Side-chain swaps in a minibinder against a fluoroacetyl-CoA-specific thioesterase-like domain

The target was the fluoroacetyl-CoA-specific thioesterase-like domain-containing protein of Peptostreptococcaceae bacterium oral taxon 113.

Target sequence: MLKEGMKYREEVEVNREMTAERLGNKGVPVFSTPEMLAFLERTCRHCVEPELEQGLGTVGISVELNHLASTPIRMQVRCECELTEIHNKRLVFQVKLFDEKELVGKAKHERYIVSPDALKAKIADKIRRHQKEENESEKNGNSGTCC

Starting binder: VSPPFDRPWETYGDAVASFVATANGIRFEARVWYSPDRDRYFWKARYADGGIPSYVPSTNLAATADEAVADARRRIERVSRQVVRRRQ

Predicted starting complex, target first:
Amino acid sequence: MLKEGMKYREEVEVNREMTAERLGNKGVPVFSTPEMLAFLERTCRHCVEPELEQGLGTVGISVELNHLASTPIRMQVRCECELTEIHNKRLVFQVKLFDEKELVGKAKHERYIVSPDALKAKIADKIRRHQKEENESEKNGNSGTCC
Amino acid sequence: VSPPFDRPWETYGDAVASFVATANGIRFEARVWYSPDRDRYFWKARYADGGIPSYVPSTNLAATADEAVADARRRIERVSRQVVRRRQ
Repeated sequence: MLKEGMKYREEVEVNREMTAERLGNKGVPVFSTPEMLAFLERTCRHCVEPELEQGLGTVGISVELNHLASTPIRMQVRCECELTEIHNKRLVFQVKLFDEKELVGKAKHERYIVSPDALKAKIADKIRRHQKEENESEKNGNSGTCC
Repeated sequence: VSPPFDRPWETYGDAVASFVATANGIRFEARVWYSPDRDRYFWKARYADGGIPSYVPSTNLAATADEAVADARRRIERVSRQVVRRRQ
């Protein structure tokens, strides 16, 4: 059962694929901000996922992230999250990230509880409506050169 | 006796190896899985510190299960030292 005050922690070791250099920022072989964002989102998702009703998940809806210090390859980064607020389906997390020396990041992250099946149905409906609109446009327009 | 936190492992199918290690007085549980899509092995370890569930996933995939176990043991030792440092 979800409960405000839930805490969860994950730890990763920075590798070359997680660096700003790998993203094209040459000469900057340190843990990238995009990888820090991905890591904290994953940590928050895993924090609550076991307590959700069967068939439910979460999706991210906002992040405020400050990347406060650089972390080199082979150093560990610890992500600590706390679920601080529950507003119906909206979840608010406070996040801190540390490397082996210091605080390297802080974030406020919001996630929304969703049914993946219901989301898939909404996407499928949007695709069907889009295709119907294209078919009606082709019927009304003179496009006789295409199959 | 069961540990104080009770969370399921993520479902990746049957683990190809598992072990328990104690480092600096901290009990870790670790499991290794095979990824058919990548033809590689990955692992996760877990421990509790101050009642907070704490997970350590592998960073790199390994070519063999034995390499995954060795990598997990290296990471466990290093994580355990960091836990001790932050308690001080």

Every complex here was modelled, so structures and binding outcomes alike are predictions rather than measurements.

The first mutant combined Y47L and R78V. Y47, on binder strand 3, hydrogen-bonded to target E11, while R78, on the binder's helix, formed salt bridges with target E13 and E100 and also contacted target R74 and Q76. Predicted affinity fell sharply, and the starting design remained the template. No reliable pose emerged. Both swaps removed polar groups facing acidic residues, a plausible cost, though I couldn't divide the blame.

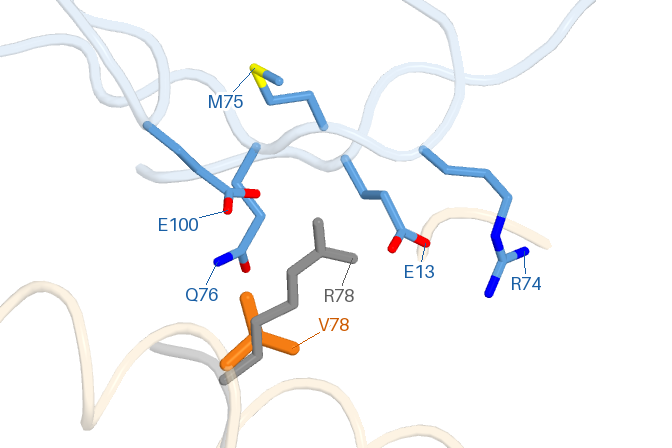
R78V near target E13, R74, Q76 and E100, with the mutant laid onto the earlier pose (old side chain gray, new orange, target residues blue). Dashes in these pictures mark polar contacts in a single prediction; some don't hold up in repeat predictions, and the text doesn't count them.

Next came T59S and Q82N. Loop residue T59 hydrogen-bonded to the backbone of target E13 and lay against E13 and N15; Q82, on the helix, rested on target E100. Binding was expected to be stronger than the template's, and both swaps were kept. S59 preserved the E13 bond and added one from its own backbone to N15, while N82 stayed against E100. Smaller polar residues may have let the surfaces settle together more comfortably.

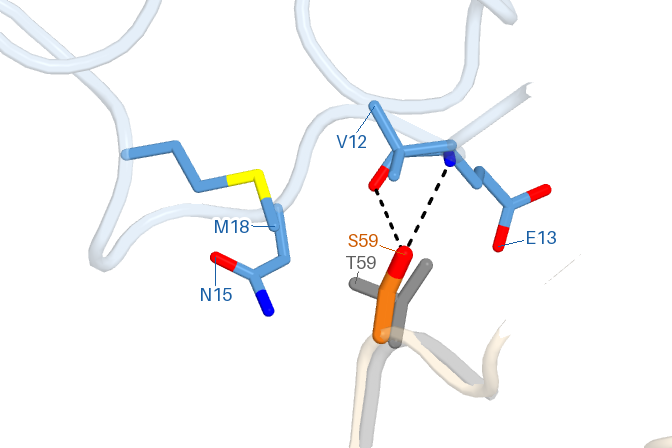
T59S beside target V12, E13, N15 and M18.

Y47A was paired with I52D. Binder Y47 now only grazed target R9 and E11, whereas I52, on strand 4, nestled against target K7, Y8 and R9. In the model this mutant engaged the target far less strongly than the template did, and no dependable pose was found. Aspartate might seem suited to lysine and arginine, but isoleucine probably used their greasy stems and the tyrosine ring. Removing Y47 could also have unsettled the binder's fold.

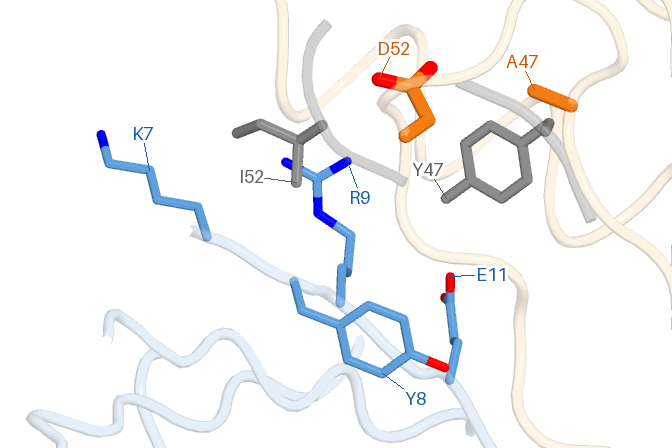
I52D and Y47A near target K7, Y8, R9 and E11, with the mutant laid onto the earlier pose.

S59R and V79Q replaced the serine bonded to target E13 and N15 and a helix valine lying against target E11. My verdict on the prediction was "much worse". R59 made a salt bridge with E13 and Q79 a hydrogen bond with E11, but the serine's bonds vanished, along with contacts from binder S54, N60 and R75 to target R9, N15 and E11, respectively. The longer side chains probably pried apart a close fit.

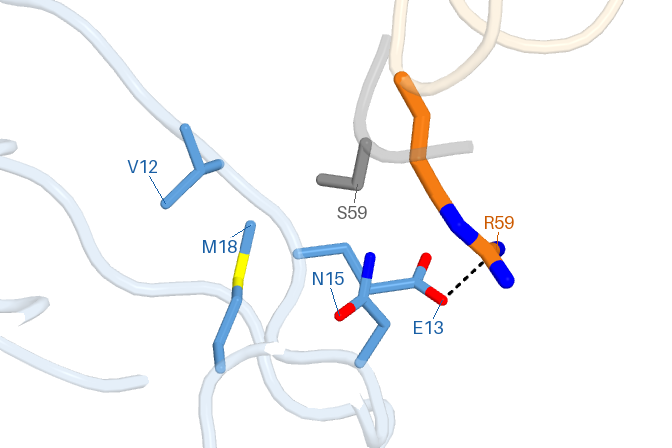
S59R with target V12, E13, N15 and M18.

In the D49E and R86Y mutant, the outgoing strand 3 aspartate had formed a salt bridge with target R9, and the helix arginine had leaned on target R9 and R78 despite their like charge. Computed affinity dropped steeply. E49 scarcely reached R9, and Y86 lay against target R78 and hydrogen-bonded to it. The lost bridge was a reasonable suspect, since an extra methylene can misplace a carboxylate, but neither swap was tested alone.

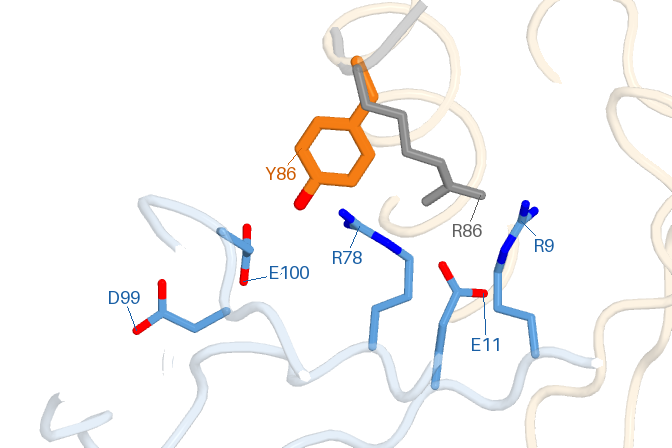
R86Y among target R9, E11, R78, D99 and E100.

Y55F and N60D followed. Y55, on strand 4, paired its backbone with target R9 and E11 and touched target Y8 and E10; loop residue N60 hydrogen-bonded to target N15. The expectation was tighter binding, and this mutant became the template. F55 kept the backbone pairing and D60 the N15 bond, so the contacts explained little at first. Later models placed D60 in a salt bridge with target R74, a possible source of the gain.

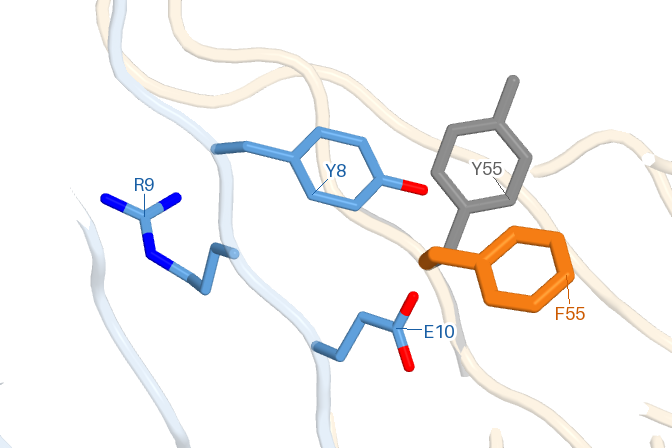
Y55F alongside target Y8, R9 and E10.

N82Q and R86E both lay on the helix. N82 hydrogen-bonded to target E100, and R86 bridged to target E11 while sitting near target R9 and R78. This mutant was predicted to hold the target less strongly than the template. Q82 bonded instead to target Q76 and the D99 backbone. E86 paired with target R78 but approached target E80, and binder S54 lost hold of R9. The charge reversal may simply have traded one repulsion for another.

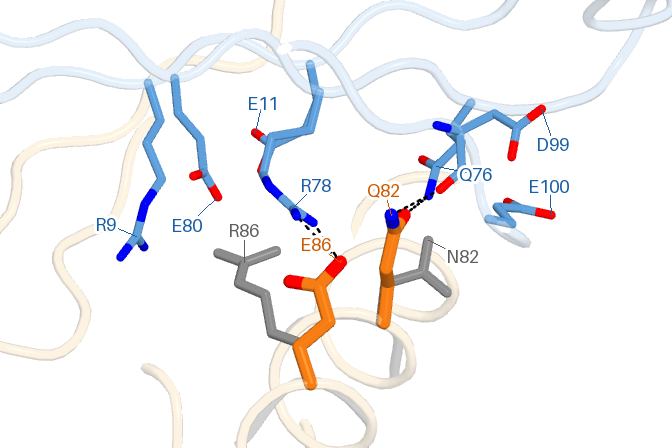
R86E and N82Q with target R9, E11, Q76, R78, E80, D99 and E100.

D37E and K44R changed a loop residue and a strand 3 residue, neither in lasting contact with the target. In a word, the forecast was neutral, and the template stood. The replacements made no persistent contacts either, as one might expect of charge-preserving swaps outside the interface.

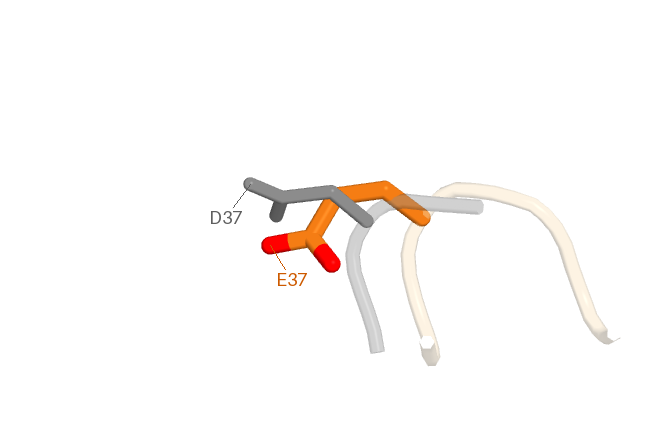
D37E, with no target residue close enough to be drawn.

E10I came with I52V. Binder E10, in a loop, had no consistent partner at this stage, and I52 lay across target K7, Y8 and R9. Modelled affinity declined. I10 touched target H46, V52 retained the isoleucine's neighbours, and binder R7 gained bonds to the backbone of target H46 and C47. Nothing in those contacts accounted for the decline.

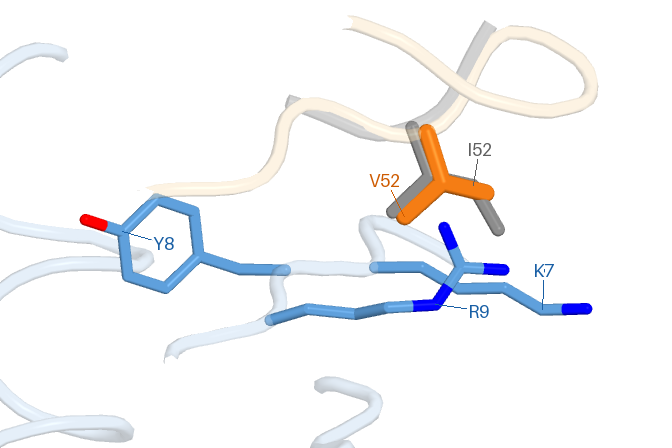
I52V against target K7, Y8 and R9.

F5I and P57V replaced a loop phenylalanine that stayed clear of the target and a strand 4 proline resting on target V12. Here the prediction was for stronger binding, and both swaps went forward. I5 remained out of contact, but V57 made a backbone hydrogen bond with target E11. Binder R75 also settled against target V12 and Q76, although F55 left target E10 and R86 eased off target R9. Proline has no amide hydrogen to donate, so valine probably extended the pairing between strands, though F5I may have contributed indirectly.

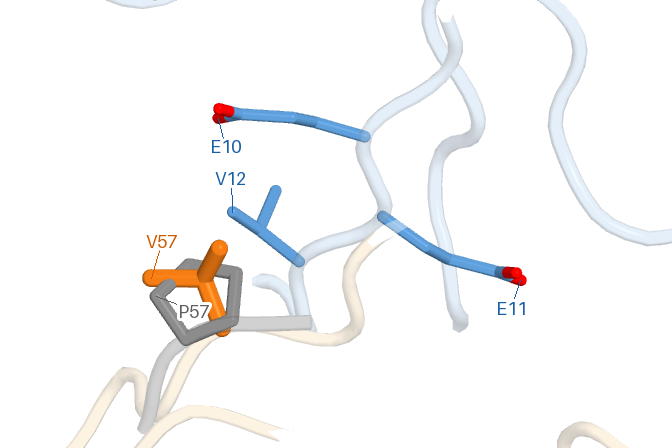
P57V next to target E10, E11 and V12.

K44R and I52V were then tried together, with binder K44 just brushing target H46 and I52 still on target K7, Y8 and R9. The modelled mutant bound about as strongly as the template, which was retained. R44 found no regular partner, and V52 covered the same patch. Contacts from binder V57 to target V12 and binder R78 to target E13 appeared without evident benefit. Valine seemed an adequate stand-in here.

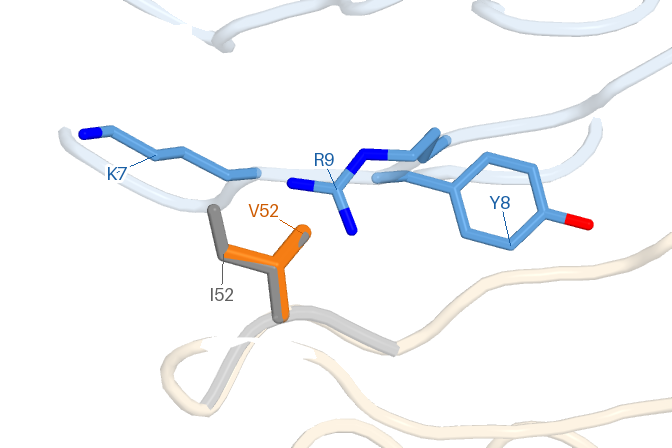
I52V with target K7, Y8 and R9.

Another mutant joined G50E, at a loop glycine with no sustained target contact, to I52V on the target's K7 to R9 patch. I'd sum up the prediction as neutral. E50 only skimmed target R9, and V52 kept its neighbours. The backbone of binder D49 bonded to R9 and binder R78 bridged to target E13, while S54 and R75 lost some packing. These shifts may have cancelled out.

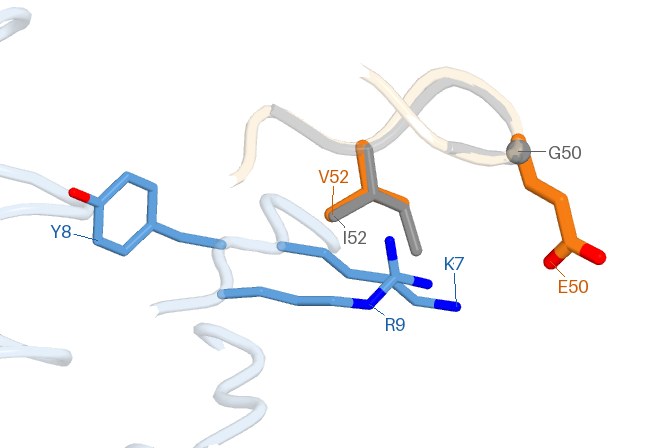
I52V and G50E near target K7, Y8 and R9.

S2T and K44R altered a serine near the binder's N-terminus, away from the target, and the lysine grazing target H46. Predicted affinity held level. Neither new side chain engaged the target consistently, which suggested that little depended on these conservative changes.

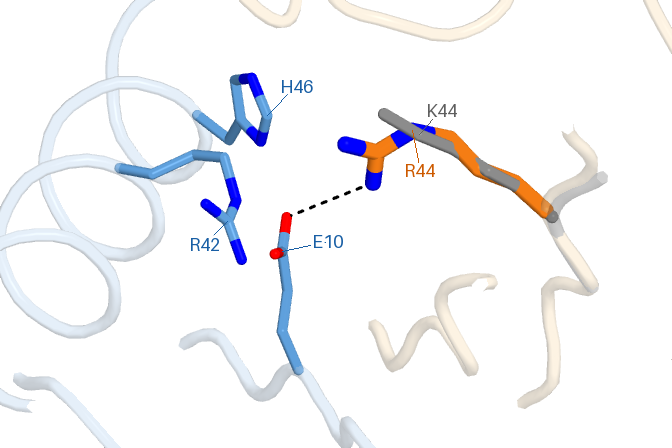
K44R in the vicinity of target E10, R42 and H46.

E10I was next paired with K44R. In this template binder E10 sat near the target's own E10, like charge facing like, and K44 lightly touched target H46. Expected binding was on par with the template's. I10 lay against target H46 and P50, and R44 formed a salt bridge with target E10. Both looked chemically sensible, but contacts at this rim were perhaps too exposed to count for much.

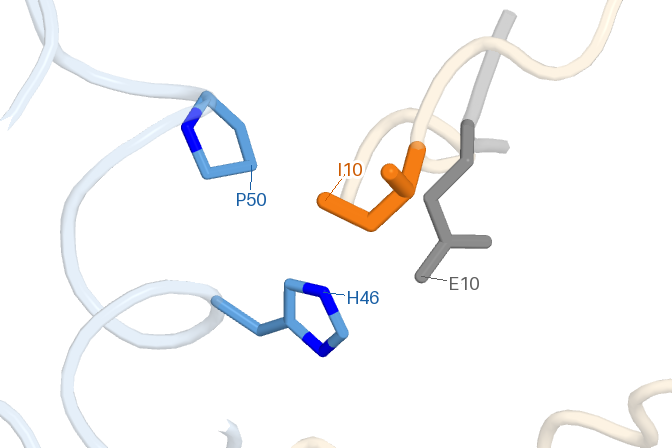
E10I beside target H46 and P50.

D60W and N82S changed an aspartate that bonded to target N15 and bridged to target R74, albeit near target E13, and the asparagine bonded to target E100. The computed grip on the target was weaker than the template's. W60 lay on N15 and R74 without the polar bonds, S82 hardly reached target Q76, and binder R75 lost packing on target V12 and Q76. Bulk apparently made a poor substitute for polar bonding, or serine was too short, or both.

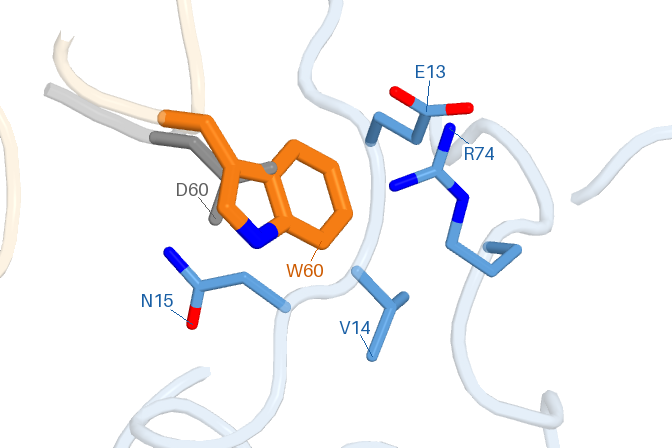
D60W with target E13, V14, N15 and R74.

I52V, again at the target's K7 to R9 patch, was combined with E67A, at a helix position that stood off the target. The word for this prediction was unchanged. V52 touched the same residues and A67 none, further evidence that a slightly smaller branched hydrophobe could serve at 52.

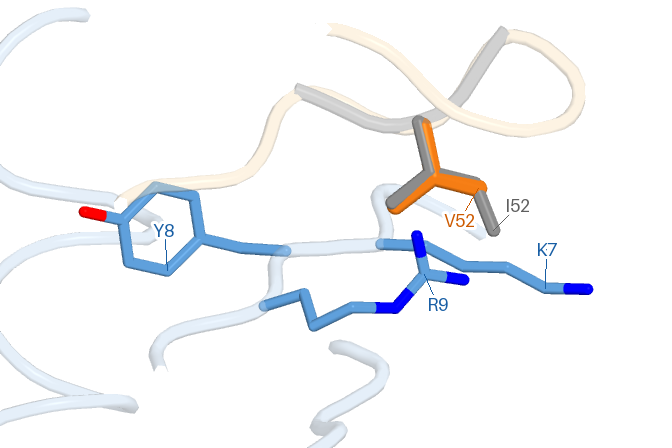
I52V facing target K7, Y8 and R9.

I52R and R75I exchanged side-chain types between that same isoleucine and a helix arginine that lay across target V12, E13 and Q76, hydrogen-bonding to Q76 and the E11 backbone. Predicted affinity worsened. R52 kept the packing and bonded to the backbone of target Y8 and C81, but brought positive charge close to target K7 and R9. I75 only grazed E13 and Q76, and binder S59 lost its packing on E13. Either repulsion at 52 or lost reach at 75 could have been responsible.

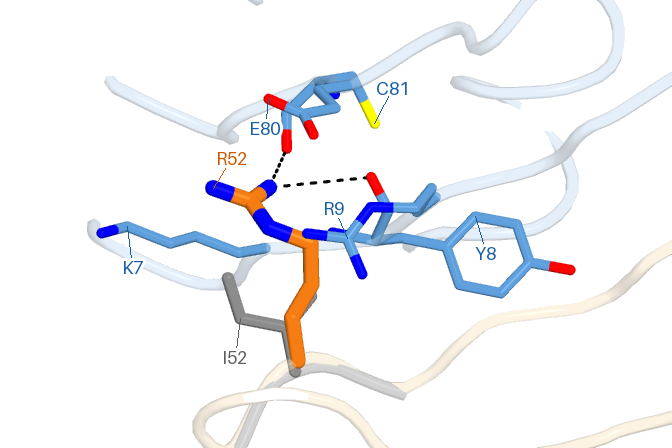
I52R among target K7, Y8, R9, E80 and C81.

R74Q and N82P both fell on the helix. Binder R74 bridged to target E13 while sitting near the target's R74, and N82 bonded to target E100. Binding was expected to be far weaker than the template's. Neither replacement held on to the target, and binder S54 lost target R9, although binder R78 picked up E13 and binder V84 touched E100. Proline probably distorted the helix, and the missing charge at 74 may have compounded that.

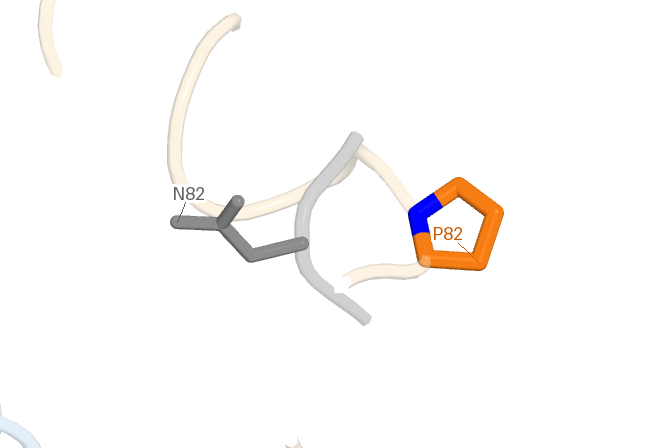
N82P, with the old binder laid onto the new pose and no target residue close enough to be drawn.

The best design overall was the template that emerged from the F5I and P57V mutant, which also carried T59S, Q82N, Y55F and N60D. Its modelled interface was confident, and its predicted binding was far better than the starting binder's.

Final binder: VSPPIDRPWETYGDAVASFVATANGIRFEARVWYSPDRDRYFWKARYADGGIPSFVVSSDLAATADEAVADARRRIERVSRNVVRRRQ

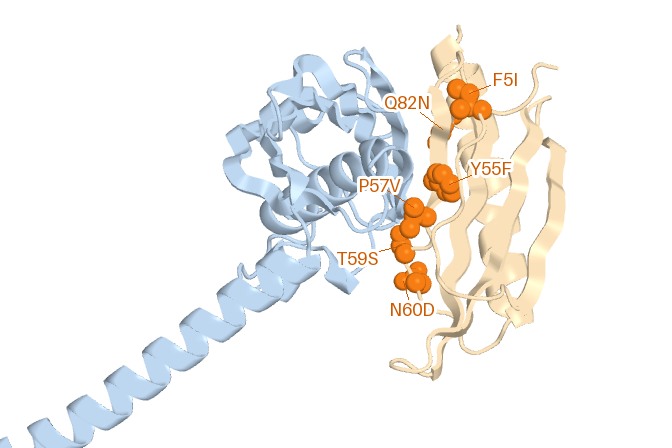
The final complex, with the target pale blue, the binder pale orange and side chains that differ from the start as orange spheres.

The predictions favored a binder that laid strand 4 along the target's R9 to E11 strand, pairing through the backbone at 53, 55 and 57, with valine rather than proline at 57. Around that pairing they favored isoleucine or valine at 52 and an aromatic ring at 55 against target Y8, and a short aspartate at 49 and serine at 54 for target R9. In the following loop, small polar residues suited best: serine at 59 for target E13 and N15, and aspartate at 60 for target N15 and R74.

On the helix, the preferred designs kept arginines at 74, 75 and 78 facing the target surface around E11, E13, Q76 and E100, a compact valine at 79, asparagine at 82 for E100, and arginine at 86. Because swaps came in pairs, these preferences remained inferences. The models argued against charge at 52, bulk at 59 or 60, stripping the helix arginines, losing Y47, and proline within the helix. New salt bridges alone did not raise predicted affinity; the gains came with modest swaps that preserved or extended the backbone pairing.